# Designing a minibinder against a Maricaulis globin-sensor domain

This site poses a problem of mixed chemistry: its largely helical surface interleaves aromatic and aliphatic side chains with acids and bases. A binder has to cover the greasy parts without stranding the charges beside them.

The target is a globin-sensor domain-containing protein from Maricaulis: MNDEARSLQREFFRIDEDVIDRVQHLKSRLMKYAETALETVFDHLIGNPDVAHYFEITDNITYLRAGMLAHCDELFSARFDEHYYEATEGMGERHAKLEFPAHVYTAAYSNMFARIVELAMADRRSFKTDDITALSRITHYDIELSMGAFYRHIMDKRAALSSDAQKIRHLVD

The starting design is a helical minibinder of 66 residues: MNIEELTDEELDKLIIEVFFYLNFHSMVIFKSADKSNYKYYKKLDKALDKLLDALLEEEKKRKEKK

Predicted starting complex, target first:
């Protein structure tokens, strides 16, 4: 996706300069909430029998924790630069390659966001409506990017298989 | 070294480890690289993607033979 298409998509998500400035102002607080929220995400993932095997062999939790925090750092920087897009879309594509359950991916993301909101609202300097809506806009854009790459990989694989089936059928006929 | 020499168990474990390390590399190591190392780490990131693809292709081949 080129820079113009990315800019149009951000506009459709209503991510303007006010949203960007607001998230950047809140970044240090958002990162602290994210660190705490990861505990809930890890408990959910480790306890899910559909994905528990990903955590058998190594301290993959250490890599996952560092990666998720770095992803949050990129997102809450609100730079939306080429590294952000490549890393975020690459993550989605790799999950599709492994046939990772899409519903577990989205549920973990949703649980993390919900926990961040709970912490932000419980703080003595609680978030206001515009803070929550800004966070909502960027997090939904973020999950759309990774799941968009996930879905594109699945659709490309199906198209390649359909093309191969047609070639084989043509040779038999 | 040939991927084909791995046992089924070794192959499955390596796929998962490369997957986690690649995500970690993309988000953490590549991001933290200074400008002089950026091009190198971008190439390494792509090389790790190719490794994951090769491991997954070998897994697919083994499933098709069974």
């Amino acid at each position: 996706m080129n820079d113009e298409a990315r800019s149009l998509q951000r506009e459709f998500f209503r991510i303007d300069e006010d949203v960007i400035d607001r998230v950047q102002h809140l970044k240090s607080r958002l990162m602290k909430y994210a660190e705490t929220a990861l505990e809930t995400v890890f408990d959910h993932l480790i306890g899910n029998p559909d994905v528990a095997h990903y955590f058998e062999i190594t301290d993959n939790i250490t890599y996952l924790r560092a990666g998720m925090l770095a992803h949050c750092d990129e997102l809450f920087s609100a730079r939306f630069d080429e590294h952000y897009y490549e890393a975020t879309e690459g993550m989605g594509e790799r999950h599709a390659k492994l046939e990772f359950p899409a519903h577990v991916y989205t549920a973990a993301y949703s649980n993390m966001f919900a926990r961040i909101v709970e912490l932000a609202m419980a703080d003595r300097r609680s978030f206001k409506t515009d803070d929550i809506t800004a966070l909502s806009r960027i997090t939904h854009y973020d999950i759309e990017l990774s799941m968009g790459a996930f879905y594109r990989h699945i659709m490309d694989k199906r198209a390649a298989l359909s093309s191969d089936a047609q070639k084989i059928r043509h040779l038999v006929d | 070294m040939n991927i084909e020499e791995l046992t089924d168990e070794e192959l499955d474990k390596l796929i998962i480890e490369v997957f986690f390390y690649l995500n970690f590399h993309s988000m953490v190591i590549f991001k933290s690289a200074d400008k002089s190392n950026y091009k190198y780490y971008k190439k390494l990131d792509k090389a790790l993607d190719k490794l994951l693809d090769a491991l997954l292709e070998e897994e697919k081949k083994r499933k098709e033979k069974k």

All structures and binding outcomes here come from computation, not measurement. Each variant is built on and compared with the working design, the best one so far. Mutated residues are always the binder's.

## 1. Aspartate 53 to tryptophan

Asp53, in the binder's second helix, forms a salt bridge with target Lys97. Introduced into the working design, tryptophan produces a predicted loss in binding.

The indole lies against target Lys97 and His153, but the bridge is gone, as are the links from binder Ser26 and Asp49 to target Arg94. The packing apparently cannot repay those polar losses, and Asp53 stays.

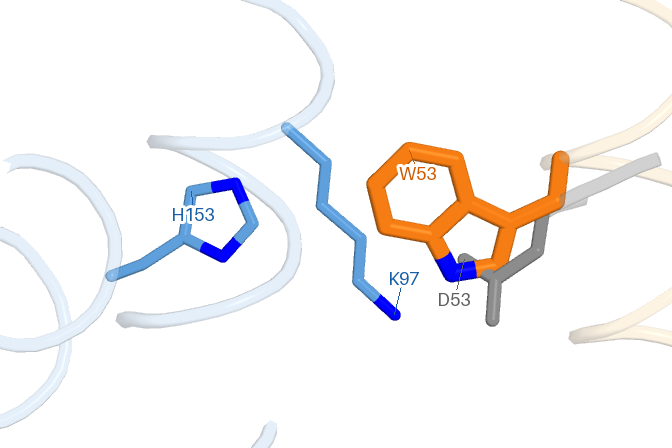
Aspartate 53 to tryptophan beside target Lys97 and His153, with the old side chain gray, the new one orange and target residues blue. Here and below, any dashes link polar atoms that lie close in one sampled model; the text counts only contacts that most of the models share.

## 2. Serine 26 to aspartate, lysine 31 to tyrosine

In the first helix, Ser26 hydrogen-bonds to target Arg94, while Lys31 pairs with target Asp73 and Glu74. Our model suggests that these mutations together hinder recognition.

Asp26 gains a salt bridge to Arg94, whereas Tyr31 trades its bridges for a hydrogen bond and packing with Asp73. Neither can be blamed separately, and both are dropped.

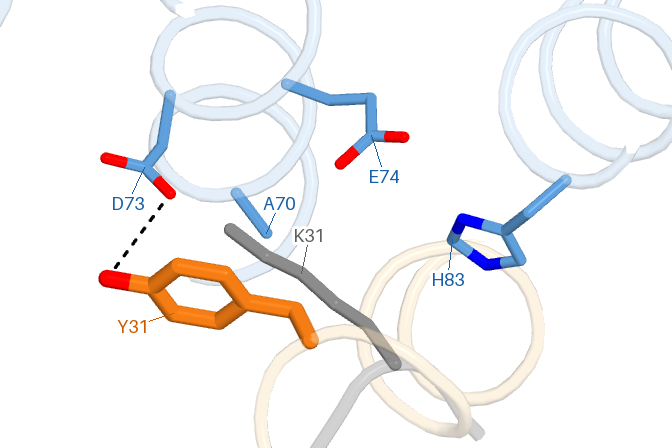
Lysine 31 to tyrosine, with target Ala70, Asp73, Glu74 and His83.

## 3. Lysine 31 to aspartate

Let's talk about reversing the charge that faces target Asp73 and Glu74. It leaves predicted binding about the same.

Asp31 sits near those acids but finds target Arg79, and binder Asp45 picks up target Arg94. The new bridges may offset the repulsion. The working design keeps Lys31.

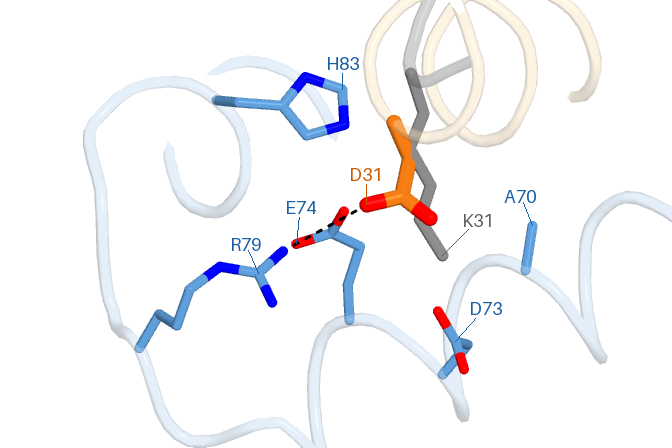
Lysine 31 to aspartate, with target Asp73, Glu74, Arg79 and His83.

## 4. Phenylalanine 24 to tyrosine

Phe24, in the first helix, rests on target Tyr63 and Ala66. Tyrosine here produces a gain in computed binding.

The ring keeps both partners and also reaches target Gly67, while binder Asp45 bridges to target Arg94. Lacking a side chain, Gly67 plausibly leaves room for the longer residue. Tyr24 is carried forward.

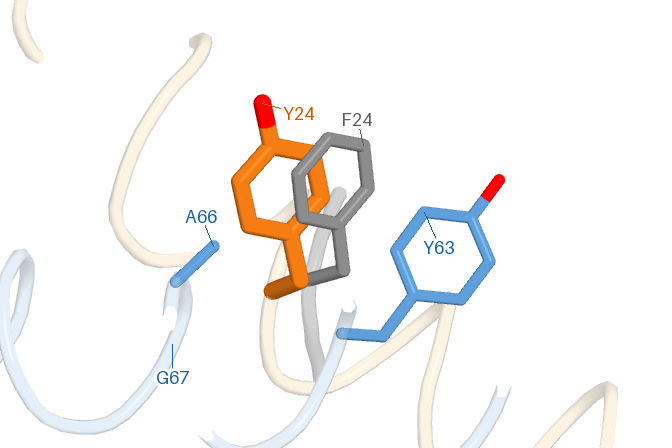
Phenylalanine 24 to tyrosine, with target Tyr63, Ala66 and Gly67.

## 5. Aspartate 53 to isoleucine

This mutation also replaces the acid paired with target Lys97. The model suggests that it severely hinders recognition.

Ile53 only grazes the lysine, and binder Asp45 loses target Arg94. Along with the tryptophan result, this implies that the position needs its charge more than hydrophobic bulk. Asp53 remains.

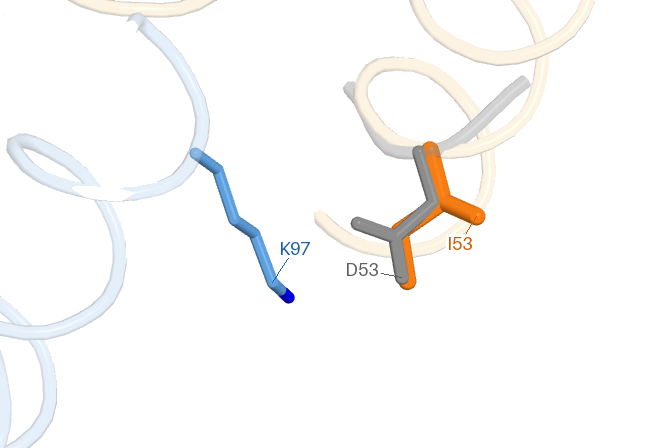
Aspartate 53 to isoleucine, beside target Lys97.

## 6. Phenylalanine 20 to arginine

Take Phe20, which nestles against target Tyr54, Phe55, Asn60 and Leu64. Arginine here is predicted to hurt binding.

It hydrogen-bonds to target Thr58 and the backbone of Tyr54 and Asn60, but of the old packing only Leu64 survives. A flexible, charged chain probably fills this largely hydrophobic patch less well than a ring. Phe20 stays.

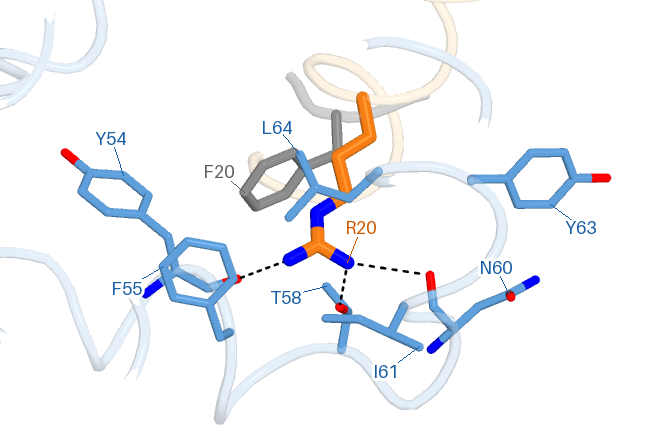
Phenylalanine 20 to arginine, with target Tyr54, Phe55, Thr58, Asn60 and Leu64.

## 7. Phenylalanine 19 to aspartate, tyrosine 24 to methionine

Phe19 lies against target Arg94, His95 and Leu98, and Tyr24 covers target Tyr63, Ala66 and Gly67. Together, the mutations produce a large loss in predicted binding.

The model cannot place this binder with confidence, so there are no new contacts to read. Removing both rings may strip away too much packing, though their shares are unknown. The pair is discarded.

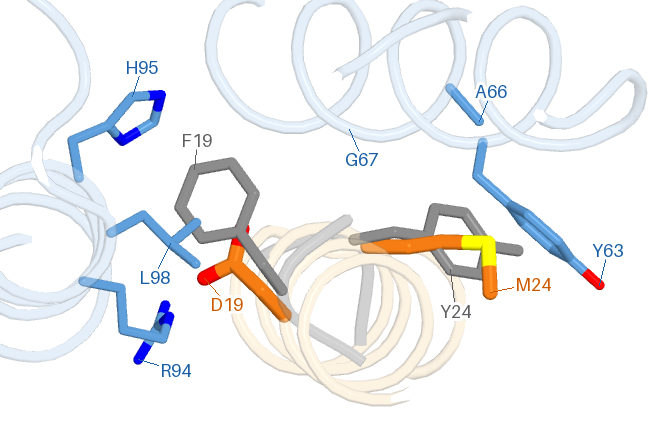
Tyrosine 24 to methionine and phenylalanine 19 to aspartate, with target Tyr63, Ala66, Gly67, Arg94, His95 and Leu98.

## 8. Phenylalanine 19 to arginine

Here only the ring on target Arg94, His95 and Leu98 changes. Our model suggests that arginine greatly hinders recognition.

Again no reliable binding geometry emerges. Losing the ring's hydrophobic cover is a likely cause, perhaps compounded by positive charge near Arg94. Phe19 is retained.

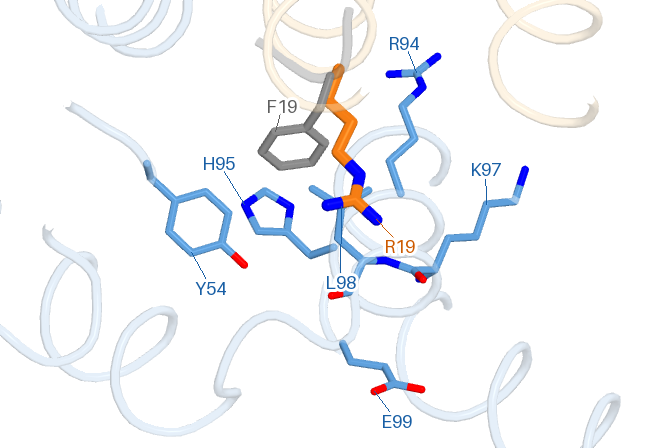
Phenylalanine 19 to arginine, laid onto the earlier design's pose, with target Arg94, His95, Lys97 and Leu98.

## 9. Leucine 52 to phenylalanine

Consider Leu52, which touches target Arg94 and Leu98 from the second helix. Phenylalanine is predicted to help binding.

The ring lies against target Arg94 and Lys97, although several contacts with Leu98 lapse. A flat aromatic face may suit the long stems of these basic residues. Phe52 joins the working design.

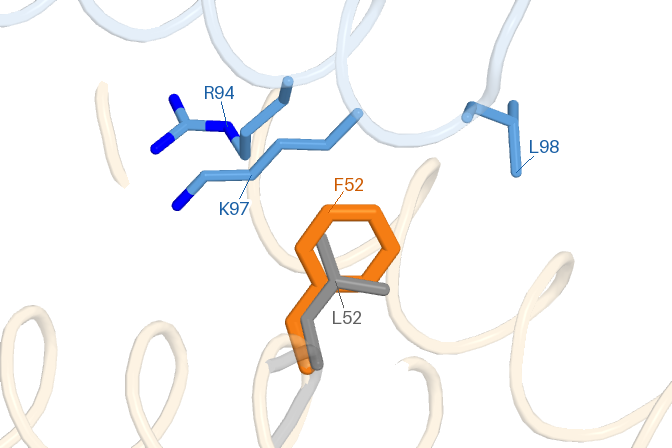
Leucine 52 to phenylalanine, with target Arg94, Lys97 and Leu98.

## 10. Phenylalanine 30 to glycine

Phe30, in the first helix, leans on target His83. Removing its side chain produces a gain in modelled binding.

Gly30 hardly reaches the histidine and nothing new forms, so the contacts do not explain the result. The ring may have been crowding this edge of the site. Gly30 is kept.

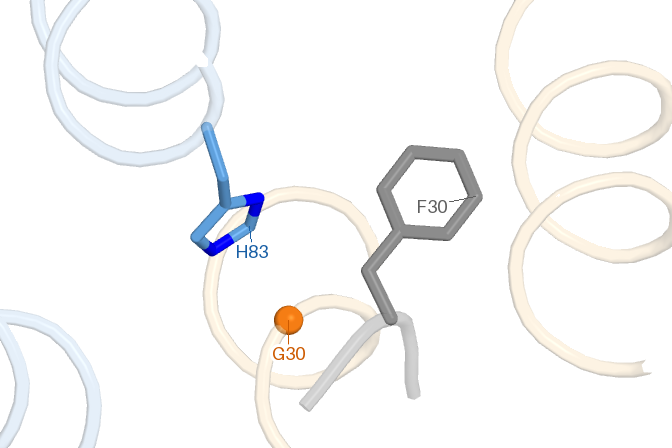
Phenylalanine 30 to glycine, beside target His83.

## 11. Methionine 27 to leucine

Met27, in the first helix, reaches among target Ala70, His71, Ala87 and Met91. The model suggests that leucine hinders recognition.

Leu27 adds target Gly67 but loses Met91. The shorter, branched side chain probably lacks the reach this recess favors. Met27 stays.

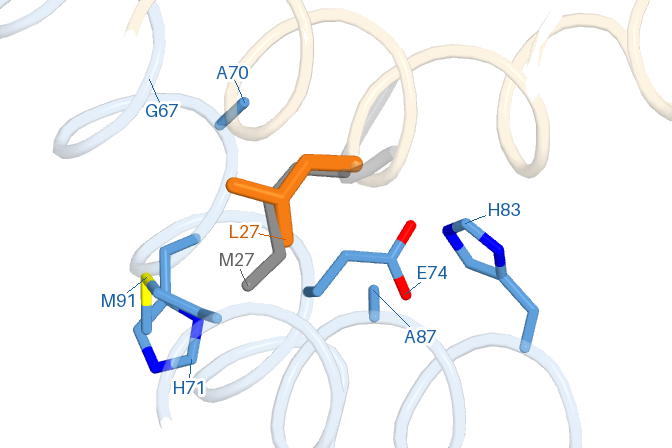
Methionine 27 to leucine, with target Gly67, Ala70, His71, Ala87 and Met91.

## 12. Phenylalanine 19 to asparagine, aspartate 45 to tyrosine

Now for Phe19, on target Arg94, His95 and Leu98, and second-helix Asp45, currently without a stable partner. Mutating both badly hurts predicted binding.

Asn19 retains only Leu98. Tyr45 hydrogen-bonds to Arg94, but binder Ser26 and Asp49 let go of it. The result fits a need for the ring at 19, though Tyr45 may contribute. Neither is adopted.

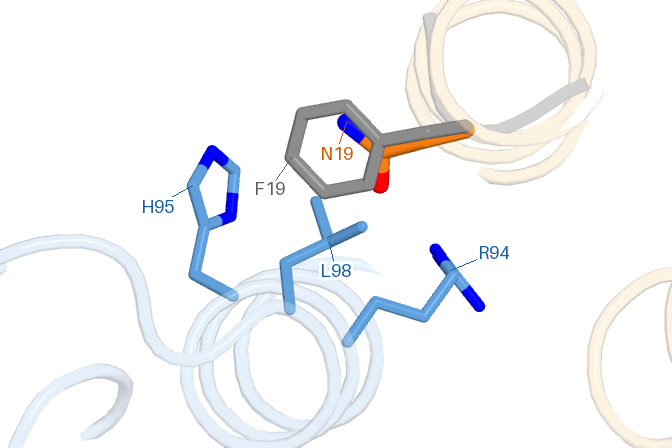
Phenylalanine 19 to asparagine, with target Arg94, His95 and Leu98.

## 13. Leucine 22 to alanine

Leu22 flanks target Arg94 from the first helix. Alanine produces essentially no net change in predicted binding.

Ala22 still touches the arginine, suggesting that leucine's extra carbons add little. The working design keeps Leu22.

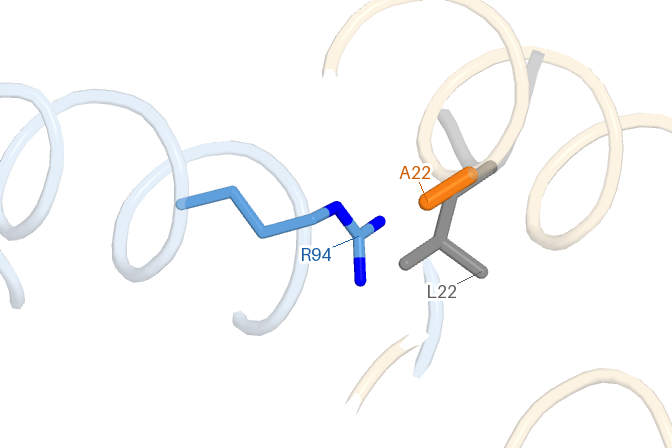
Leucine 22 to alanine, beside target Arg94.

## 14. Glutamate 17 to aspartate

Glu17 only brushes target Ile57 and Asn60. Our model suggests that shortening it scarcely affects recognition.

Asp17 hydrogen-bonds to Thr58 in a target loop, a bond that may do little more than replace one to water. Glu17 remains.

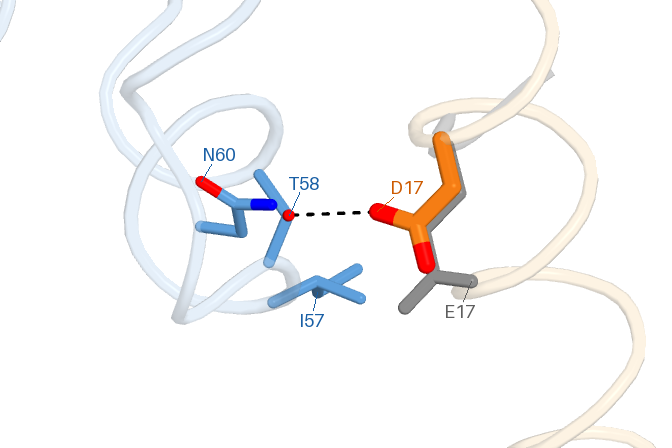
Glutamate 17 to aspartate, with target Ile57, Thr58 and Asn60.

## 15. Serine 26 to arginine

Let's look at Ser26, which sits against target Ala87 and hydrogen-bonds to Arg94. Arginine is expected to hurt binding substantially.

Arg26 loses that hydrogen bond and presses its positive charge close to Arg94. Repulsion and crowding are both plausible causes. Ser26 stays.

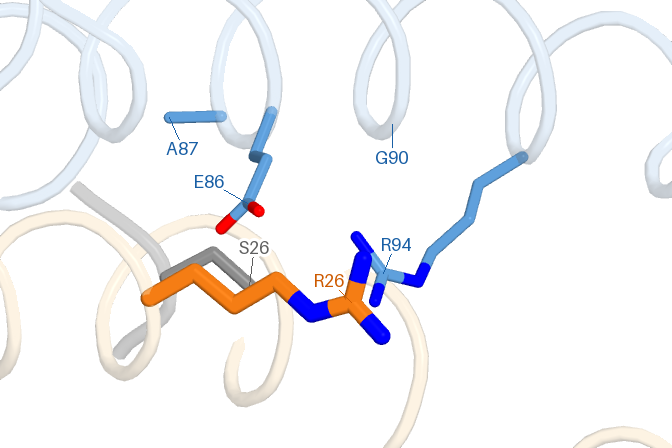
Serine 26 to arginine, with target Glu86, Ala87, Gly90 and Arg94.

## 16. Lysine 42 to isoleucine, leucine 56 to tyrosine

In the second helix, Lys42 pairs with target Glu86 and Leu56 touches target Lys97. The mutations together produce a loss in computed binding.

Tyr56 keeps Lys97 and hydrogen-bonds to target His153, but Ile42 has no lasting partner and binder Ser26 releases target Arg94. The lost polar links may outweigh the gain, though neither mutation is isolated. Both are dropped.

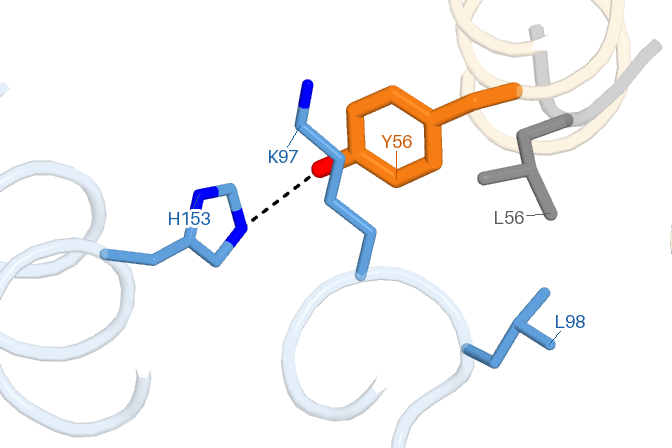
Leucine 56 to tyrosine, with target Lys97, Leu98 and His153.

## 17. Phenylalanine 20 to tyrosine, methionine 27 to tyrosine

Phe20 contacts target Tyr54, Phe55, Asn60 and Leu64, while Met27 contacts target Ala70, His71, Ala87 and Met91. The model suggests that the tyrosines together enhance recognition.

Tyr20 lies against target Tyr63 and Leu64 and hydrogen-bonds to the Tyr54 backbone. Tyr27 gives up Met91 but adds packing on target Glu74 and hydrogen bonds to His71 and Thr88. Each combines a ring with a satisfied hydroxyl, a plausible benefit, but the credit cannot be divided. Both are carried forward.

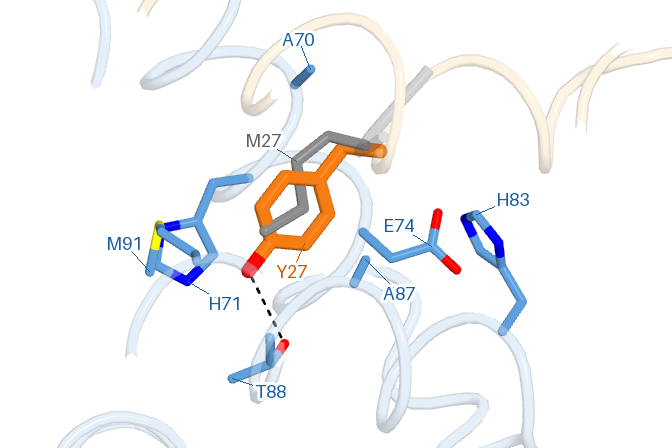
Methionine 27 to tyrosine, with target Ala70, His71, Glu74, Ala87, Thr88 and Met91.

## What this target wants from a binder

The best design overall carries Tyr20, Tyr24, Tyr27, Gly30 and Phe52. Its interface is modelled with confidence, and its predicted binding is far better than the starting design's.

The final sequence: MNIEELTDEELDKLIIEVFYYLNYHSYVIGKSADKSNYKYYKKLDKALDKLFDALLEEEKKRKEKK

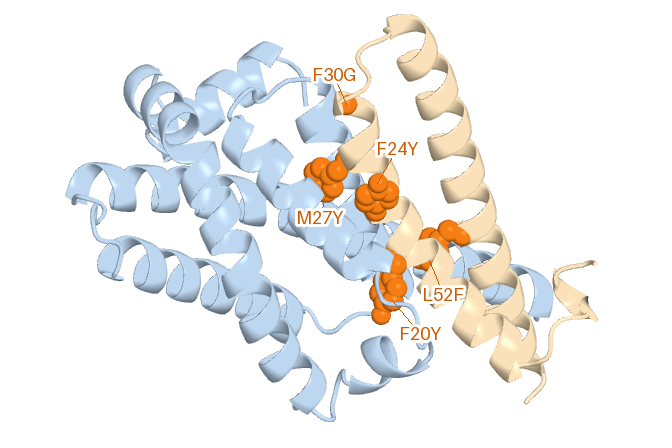
The final complex, with the target pale blue, the binder pale orange and side chains that differ from the start as orange spheres.

The predictions favor an aromatic face on the binder's first helix. Phe19 covers target Arg94, His95 and Leu98, and Tyr24 spans target Tyr63 to Gly67. Tyrosines at 20 and 27, tested only together, add hydrogen bonds to their packing. Bulk is not welcome everywhere: glycine beats phenylalanine at 30, and positions 17, 22 and 31 tolerate the single mutations tried.

Around target Arg94 and Lys97, the predictions favor a ring at binder position 52 and an acid at 53, in a setting where Ser26, Asp45 and Asp49 offer Arg94 polar partners. They argue against polar or charged replacements for Phe19, arginine at 20 or 26, leucine at 27, and trading the Asp53 salt bridge for hydrophobic bulk.